Q: What is the target?

A: It is a KilA/APSES-type helix-turn-helix DNA-binding domain-containing protein from Aeromonas, or possibly one domain of it. Every structure and binding effect discussed here is computed, not measured.

Q: The target sequence is: MKQVESISLHFMGNTVTVNQKDGLFCLNDLHRAYTGGMSRKQKPHDWCKGILNGEKSRHYNLITFKGKHGGTYANEQGVYAYASWLDDDFHNAVLRTFSSAARGDAEGAVKIAQSSVTLTWRETLREGNKAFCHAIYTAQKEGNVKGNLNHVMANIQSLVCKAVTGLDGTAFKNRYGMSARDFLVSQDDGKRLGVMARIEGKVEALLDAGMDYMMIKAALAKDVMKAIESWRYDDFTASNG

The starting minibinder, of 77 residues, is: MDLFNAMKIIMVMAAGYADDDEMLRLLKRLASTWRRYRETGDDRYARELRRILEELIERLPPEVREALEEVLREARR

Predicted complex (target, then binder):
């Protein structure tokens, strides 16, 4: 499974690269690179206010963080939408791309898009995680686990999160604002990252053996109990009380 | 109990004790070999399964080992 690592936008002889962080892209870095840091106009905040009348567009997955790496973050669509608001030539290239595609000129549409944007791809960082994701895909395709691929992927990854942290994926993200993997990386917790890799290895084996969701959940019950007993970051939310 | 259900029980129990790299390696080999046996019916994989199970069972607590051996006895009928 490939992940977009960065997006390079081409503005009138300039190339601006926006790097991925936690699956999202920092619009403030785009603004700084585009303006050379010399303009306070057209900031991501100004754009957000204009598109929502006080609400944010759900299509762009807009998230605002504070602190050292703070800023407005968006998915790939959000990057293109903000860049279109920043730069009229890029905006027109997006419209021309759509117009070409709508008229059935796929070759012309691709040419315009590729002259405006370069995507840099990264393979999955860990070999075990690559095999783990493939095992989920295969199990879903073979009917061993029920549901569409997006649901199956989310449900299996939530089991892993719970076996490592004691919290399911939704509860973890609500409490900590990011995935369990990204959180453990941010804390430099190599021991728990090692536990996560082992749990993913177990689930991969169970999927390969044809287990369904409930059997995999049962197989992880001991790991969940260990995670509940040993999770040290609960003070993170309690200390904020 | 048929062999398919016995292997499911064995895999679930073994996964609960896969707390180190060697046990995880054995679990992965067992799963892969079982998958290939299901897909092909080739007796070479059945013999390999036996070898893997013997090695895995030796690493389990005695009470778990006894339970797994009972599951295997039930399936061999």
């Amino acid at each position: 499974m490939k992940q977009v690592e960065s997006i390079s936008l081409h503005f009138m002889g300039n190339t601006v690269t926006v790097n991925q962080k936690d699956g999202l892209f920092c619009l403030n870095d785009l603004h700084r690179a585009y303006t050379g840091g010399m303009s306070r106009k057209q900031k991501p905040h100004d754009w957000c206010k204009g598109i929502l009348n006080g609400e944010k567009s759900r299509h762009y997955n807009l998230i605002t963080f504070k602190g050292k790496h703070g800023g407005t973050y968006a998915n790939e669509q959000g990057v293109y939408a903000y860049a279109s608001w920043l730069d009229d030539d890029f905006h027109n290239a997006v419209l021309r791309t759509f117009s070409s595609a709508a008229r059935g000129d796929a070759e012309g549409a691709v040419k315009i898009a590729q002259s405006s944007v370069t995507l840099t791809w990264r393979e999955t960082l860990r070999e075990g995680n690559k095999a783990f994701c493939h095992a989920i895909y295969t199990a879903q395709k073979e009917g061993n686990v029920k549901g569409n691929l997006n649901h199956v992927m989310a449900n299996i990854q939530s089991l892993v999160c719970k076996a490592v942290t004691g919290l399911d994926g939704t509860a973890f993200k609500n409490r900590y604002g990011m995935s369990a993997r990204d959180f453990l990386v941010s804390q430099d917790d190599g021991k728990r990252l090692g536990v996560m890799a082992r749990i993913e290895g177990k689930v991969e084996a169970l999927l390969d053996a044809g287990m369904d969701y409930m059997m995999i959940k049962a197989a992880l019950a001991k790991d969940v109990m260990k995670a509940i007993e040993s999770w040290r970051y609960d003070d993170f939310t309690a200390s904020n009380g | 109990m048929d062999l398919f259900n016995a292997m499911k029980i064995i895999m679930v129990m073994a996964a609960g004790y896969a707390d180190d790299d060697e046990m995880l390696r054995l679990l992965k080999r067992l799963a892969s070999t079982w998958r290939r046996y299901r897909e092909t019916g080739d007796d070479r994989y059945a013999r390999e399964l036996r070898r893997i199970l013997e090695e895995l069972i030796e690493r389990l607590p005695p009470e778990v080992r006894e339970a797994l051996e009972e599951v295997l006895r039930e399936a061999r009928r």

Where do they meet?

A: The site is mostly helical, spanning target Arg198 to Lys226, with Glu142 nearby. The binder presents its first two helices and their connecting loop. Residues numbered above 100 here are always the target's. Each candidate is compared with the parent sequence, the best design so far.

Q: Binder Tyr17 grazes target Lys222. How does changing tyrosine 17 to phenylalanine affect binding?

A: The candidate is predicted to match the parent sequence, which stays. Phe17 grazes the same lysine, so the hydroxyl seems to add little.

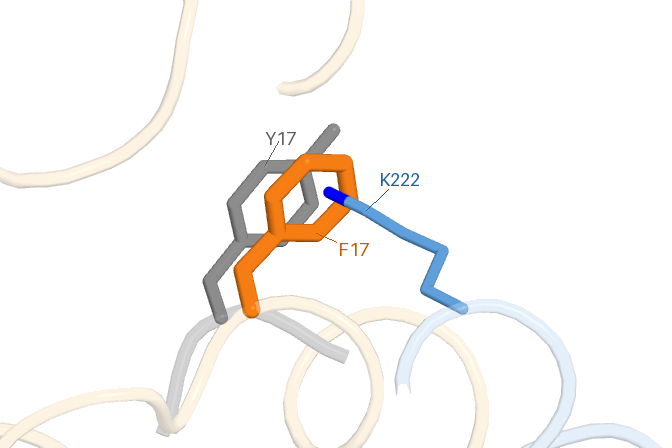
Tyrosine 17 to phenylalanine near Lys222, with the old side chain gray, the new one orange and target residues blue. In every panel, a dashed line is a polar contact in that particular model; the text goes by what most predictions agree on, which may be fewer bonds.

Q: Ala15 touches target Leu206 and makes a backbone hydrogen bond to Lys202, while Asp19 forms salt bridges with Lys202 and Lys226. Does changing alanine 15 to isoleucine and aspartate 19 to proline reduce affinity?

A: Yes, predicted affinity falls sharply, and no reliable binding arrangement emerges. Isoleucine may crowd the interface, and proline removes a charge and constrains the loop, but their effects cannot be separated.

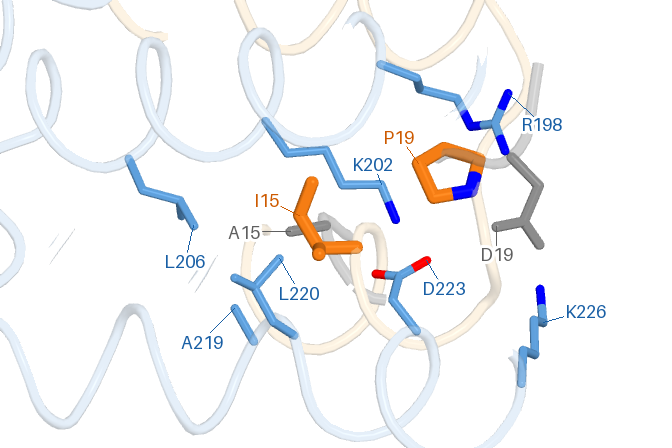
Alanine 15 to isoleucine and aspartate 19 to proline, laid onto the parent's pose near Lys202, Leu206 and Lys226.

Q: Ala18 rests against target Lys202, and Leu24 against Arg198, Gly201 and Lys202. Which way does binding move with alanine 18 to glutamate and leucine 24 to glutamine?

A: Steeply downward, in the prediction. The binder cannot be placed with confidence. Both side chains become polar, which may spoil nonpolar packing around Lys202.

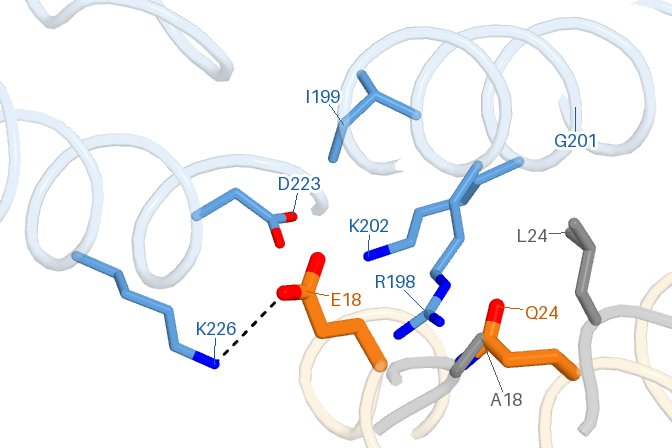
Alanine 18 to glutamate and leucine 24 to glutamine near Arg198, Gly201 and Lys202.

Q: Met11 lies against target Leu206, Ala209 and Met211, and Ala18 against Lys202. Does methionine 11 to valine with alanine 18 to serine give better affinity?

A: No, poorer affinity is predicted. Val11 only brushes Leu206, and Ser18 only brushes Lys202. Valine is probably too short to cover that hydrophobic patch, though serine may share the blame.

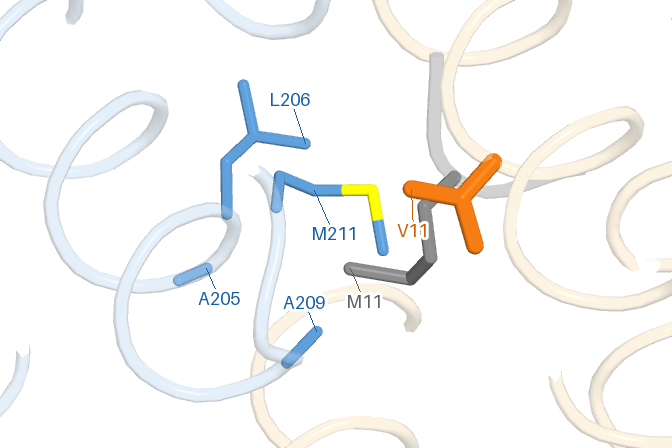
Methionine 11 to valine beside Ala205, Leu206, Ala209 and Met211.

Q: Met7 lightly contacts target Met211. Any binding penalty from methionine 7 to glutamate?

A: Yes, a large predicted penalty. Glu7 skims Ala209 and Met211, and binder Trp34 loses Ala209. A charge beside this nonpolar patch may be costly, though such light contacts hardly explain the size of the drop.

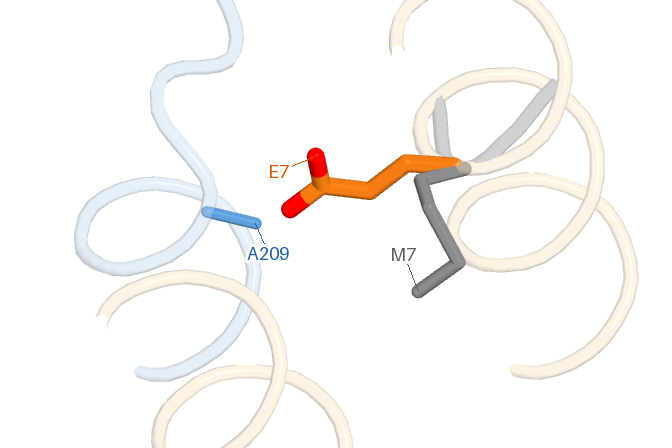
Methionine 7 to glutamate near Ala209.

Q: Leu24 covers target Arg198, Gly201 and Lys202. Can leucine 24 to glutamine alone be regarded as beneficial?

A: No, it is predicted to be detrimental. Gln24 touches Arg198 and hydrogen-bonds to its backbone, but leaves Gly201 and Lys202. That bond apparently cannot replace leucine's packing. The earlier pair fares worse still, suggesting that Glu18 adds harm there.

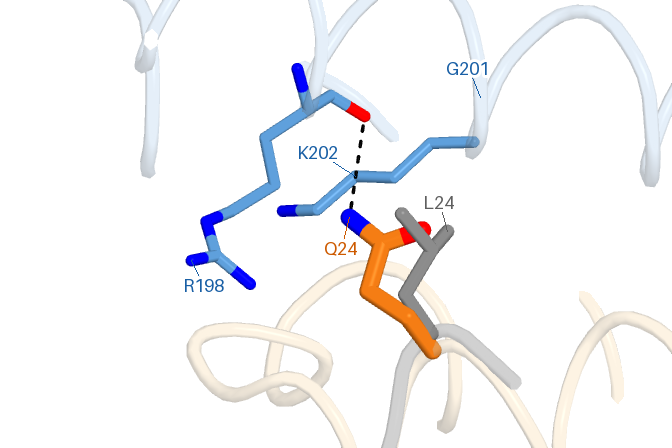
Leucine 24 to glutamine beside Arg198, Gly201 and Lys202.

Q: Ala18, in the loop, touches target Lys202. How does alanine 18 to isoleucine compare with the parent sequence?

A: It is predicted to outperform it, and becomes the new parent sequence. Ile18 keeps that contact and adds a backbone hydrogen bond to Lys202. Binder Val12, Ala15 and Ala31 gain contacts, although Ala15 loses Leu206 and Asp19 moves away from both its partner Lys226 and the like-charged Asp223. The benefit may come from this resettling as much as from the larger side chain.

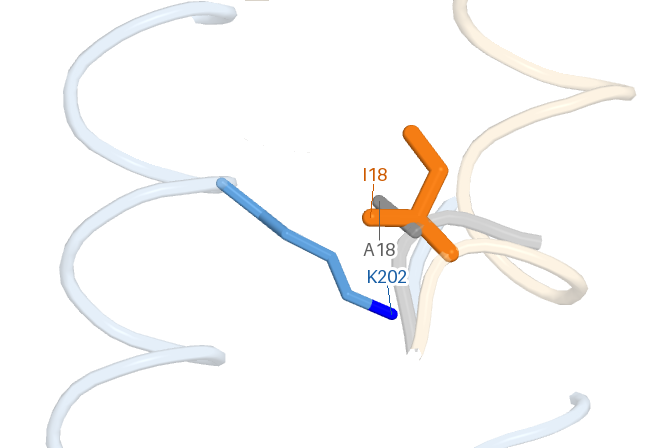
Alanine 18 to isoleucine beside Lys202, with the old binder laid onto the new pose.

Q: Lys8 lies along target Met211 and Met215. Does lysine 8 to arginine reduce affinity?

A: No, predicted affinity holds, and the parent sequence stays. Arg8 meets both methionines, presumably through a similar hydrocarbon stem. Binder Lys28 loses its salt bridge to Glu204 without evident cost.

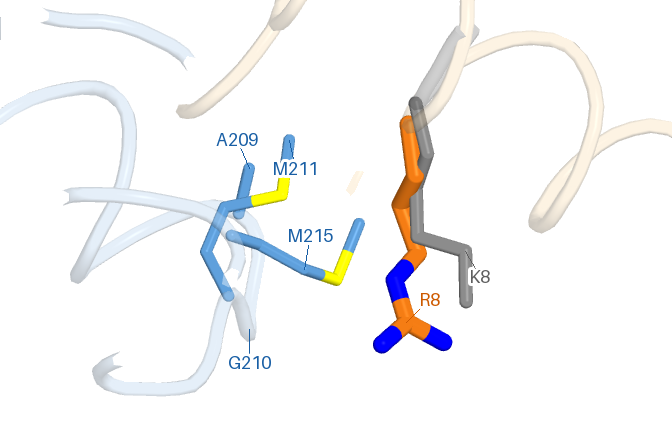
Lysine 8 to arginine near Met211 and Met215.

Q: Phe4 grazes target Ala209, and Trp34 presses against it. Which way does binding move with phenylalanine 4 to valine and tryptophan 34 to tyrosine?

A: Upward, by prediction, and both changes enter the parent sequence. Val4 has no stable target contact, while Tyr34 still meets Ala209. Smaller residues may fit better here, but the contacts do not explain the gain, and neither change can be credited alone.

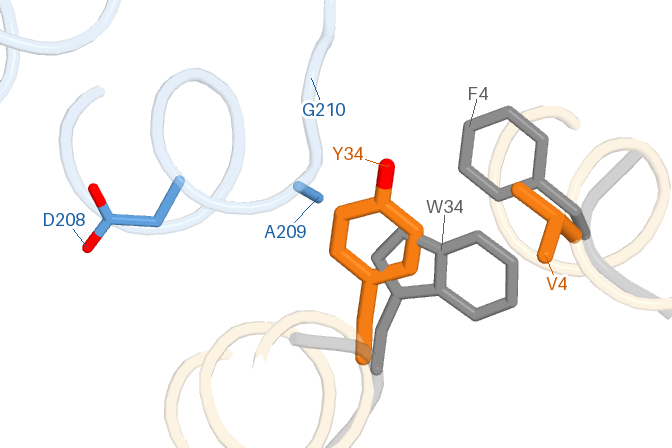
Tryptophan 34 to tyrosine and phenylalanine 4 to valine near Asp208, Ala209 and Gly210.

Q: Leu27 touches target Lys202 and Ala205. Arg35 forms a salt bridge with Glu142, leans on Asp208 and hydrogen-bonds to its backbone. Does leucine 27 to methionine with arginine 35 to phenylalanine give better affinity?

A: No, much poorer affinity is predicted, and the binder shifts. Met27 keeps leucine's partners and adds Leu206, but Phe35 has no lasting contact. Losing arginine's polar interactions is the likelier cause, though it is not isolated.

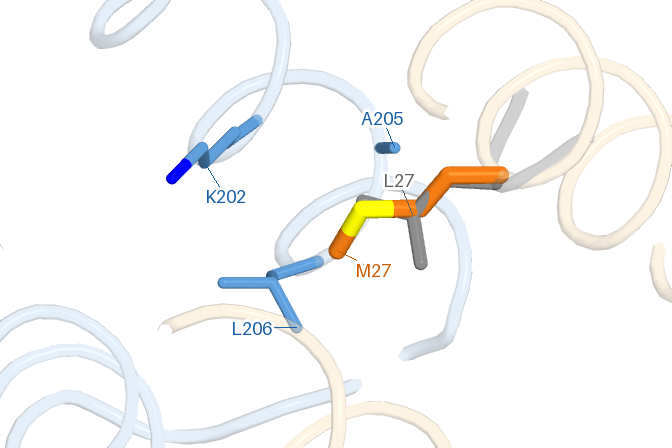
Leucine 27 to methionine beside Lys202, Ala205 and Leu206.

Q: Val12 nestles among target Met211, Met215, Ala218 and Ala219. Any penalty from valine 12 to tyrosine?

A: Yes, a predicted penalty. Tyr12 keeps the alanines but loses the methionines, and binder Ala15 loses Ala219. The ring seems too bulky to sit where valine does.

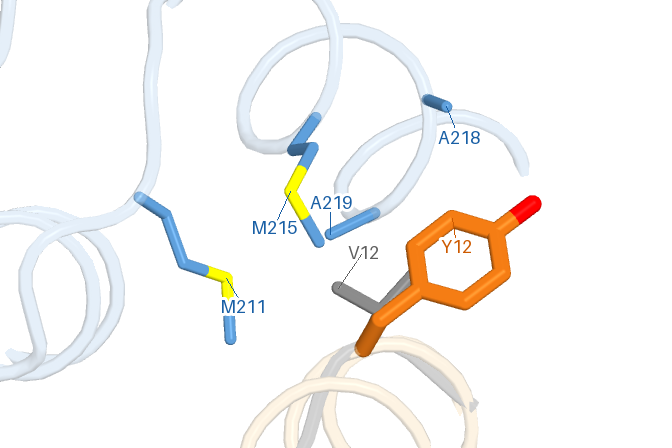
Valine 12 to tyrosine among Met211, Met215, Ala218 and Ala219, with the old binder laid onto the new pose.

Q: Leu24 spans target Arg198, Gly201 and Lys202, and Lys28 also covers Gly201. Is leucine 24 to alanine with lysine 28 to glutamine beneficial?

A: No, it is predicted to be strongly detrimental. Ala24 no longer holds the target, and Gln28 only skims Gly201 and Ala205. Glycine has no side chain, so the binder probably must supply the bulk here, and both changes shorten its reach.

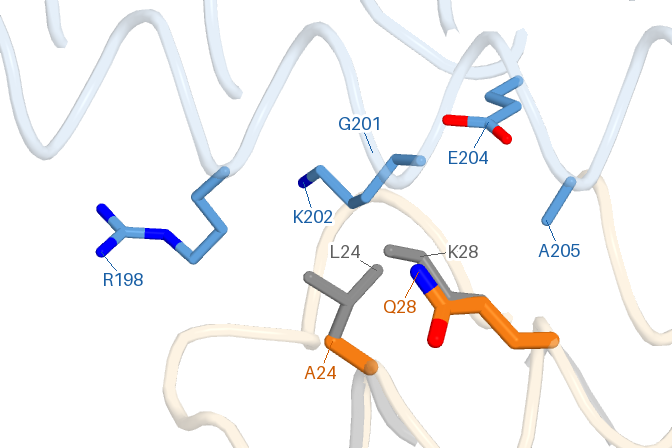
Lysine 28 to glutamine and leucine 24 to alanine near Arg198, Gly201, Lys202 and Ala205.

Q: Ile18 touches target Lys202 and bonds to it through the backbone, while Glu55, in the third helix, makes no regular contact. How does isoleucine 18 to alanine with glutamate 55 to glutamine compare?

A: It is expected to match the parent sequence, which stays. Ala18 keeps the contact without the hydrogen bond, Gln55 remains uninvolved, and binder Asp19 regains its salt bridge to Lys226. That may compensate, so isoleucine's earlier advantage seems to depend on context.

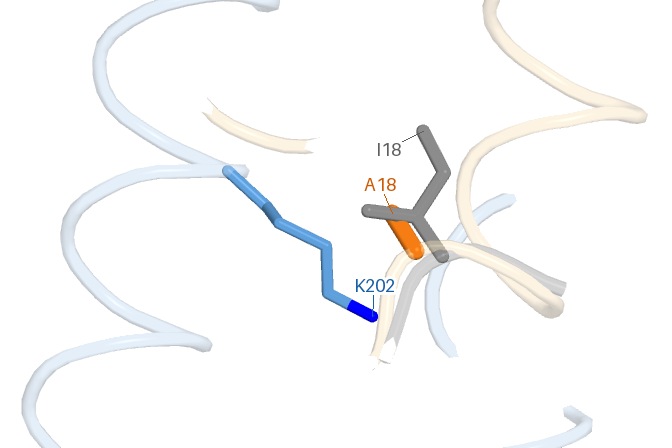
Isoleucine 18 to alanine beside Lys202.

Q: Arg38 forms a salt bridge with target Glu142. Does arginine 38 to lysine reduce affinity?

A: No, predicted affinity is about the same, so arginine stays. Lys38 keeps the bridge, suggesting that either positive side chain serves.

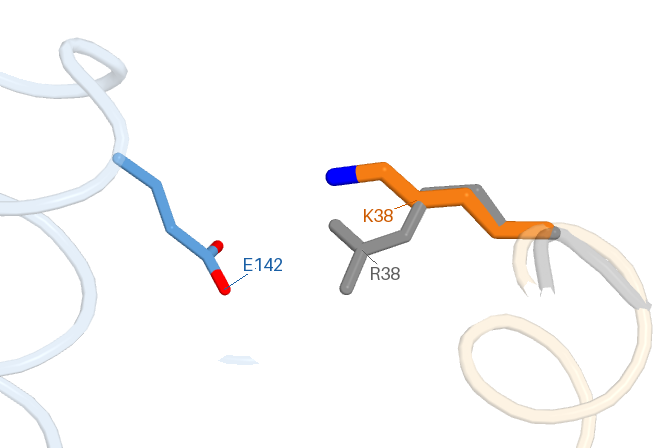
Arginine 38 to lysine beside Glu142.

Q: Leu30, in the second helix, has no consistent target contact. Which way does binding move with leucine 30 to glycine?

A: Neither way, in the prediction, and leucine stays. Gly30 is also out of contact. Binder Asp19 and Asp21 gain polar interactions with Arg198, perhaps offsetting packing lost along the first helix.

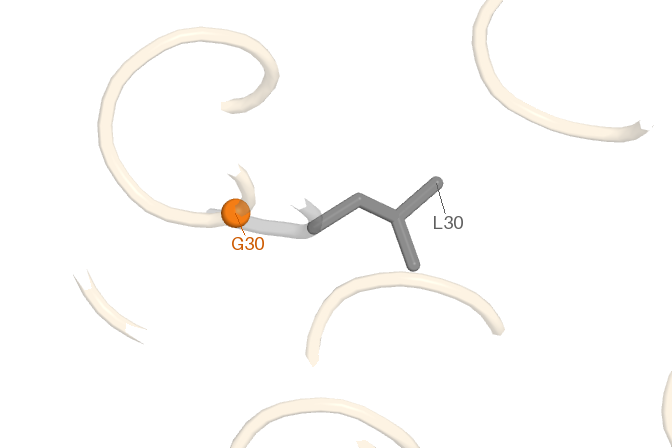
Leucine 30 to glycine, with no target residue close enough to be drawn.

Q: Leu24 sits against target Arg198, Gly201 and Lys202. Does leucine 24 to tyrosine give better affinity?

A: No, far poorer affinity is predicted. Tyr24 keeps only Lys202, and binder Ile18 loses its hold on that lysine. Together with the glutamine and alanine candidates, this suggests that the spot needs both leucine's size and its nonpolar character.

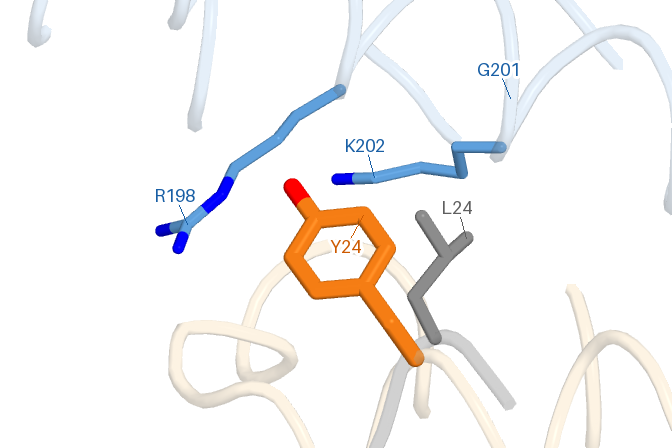
Leucine 24 to tyrosine near Arg198, Gly201 and Lys202.

Q: Ala15 touches target Ala219 and makes a backbone hydrogen bond to Lys202, while Tyr17 now rests on Lys222. Any penalty from alanine 15 to valine with tyrosine 17 to phenylalanine?

A: None is predicted, and no bonus either, so the parent sequence stays. Val15 keeps alanine's interactions and adds packing against Lys202 and Leu206, while Phe17 retains Lys222. Binder Val12 loses Met215, which may offset the gains.

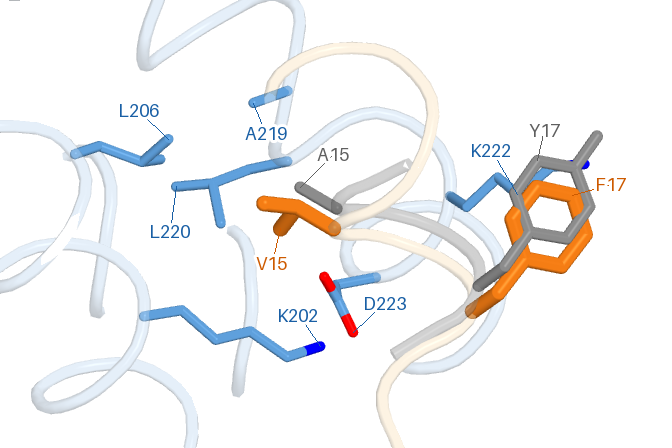
Alanine 15 to valine and tyrosine 17 to phenylalanine near Lys202, Leu206, Ala219 and Lys222.

Q: Lys28 covers target Gly201, and Tyr34 meets Ala209. Is lysine 28 to alanine with tyrosine 34 to phenylalanine beneficial?

A: No, it is predicted to be detrimental. Ala28 leaves Gly201 and merely grazes Ala205, while Phe34 keeps Ala209. Binder Met11, Ala15 and Ala31 also lose contacts. Shortening the lysine is a plausible cause, but the missing hydroxyl could contribute.

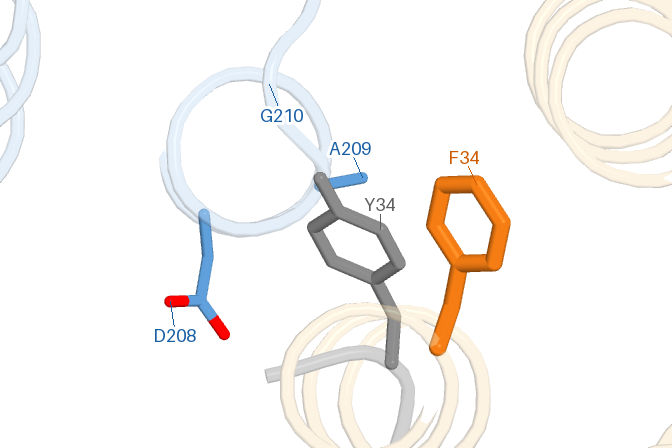
Tyrosine 34 to phenylalanine near Asp208, Ala209 and Gly210.

Q: Which design comes out best overall?

A: The one combining alanine 18 to isoleucine, phenylalanine 4 to valine and tryptophan 34 to tyrosine. It is predicted to bind better than the start, with a confidently modelled interface.

Its sequence is: MDLVNAMKIIMVMAAGYIDDDEMLRLLKRLASTYRRYRETGDDRYARELRRILEELIERLPPEVREALEEVLREARR

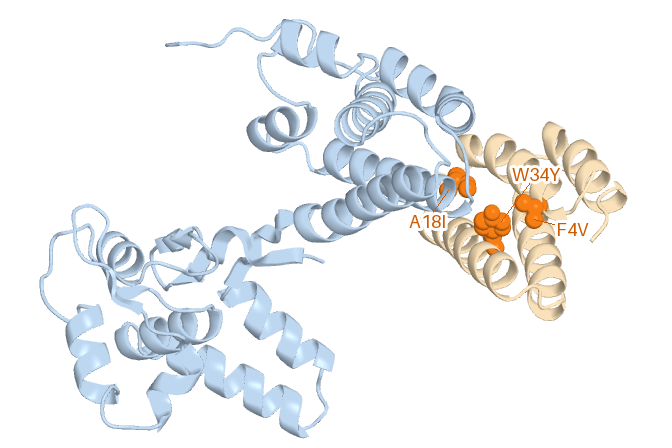
The final complex, with the target pale blue, the binder pale orange and side chains that differ from the start as orange spheres.

Q: What does this target want from a binder?

A: The predictions favor well-fitted nonpolar side chains along its helical face. Binder Leu24, over target Arg198, Gly201 and Lys202, has the clearest support, with Leu27 and Ala31 continuing the contact along Ala205. On the first helix, they favor a long Met11 against Leu206, Ala209 and Met211, a compact Val12 by Met215 and Ala219, and alanine or valine at position 15.

Around target Lys202, they favor a nonpolar residue at binder position 18. They also favor a long Lys28 over Gly201, Tyr34 against Ala209 in combination with Val4, and positive charges at 35 and 38 facing Glu142. Several of these preferences rest on paired changes and are less certain. Positions 8, 17 and 38 tolerate conservative swaps.

The predictions argue against glutamate at binder position 7, tyrosine at 12 or 24, and trading Leu24's packing for a polar contact. They also disfavor Ile15 paired with Pro19, and candidates that shorten Met11 or Lys28 or remove Arg35.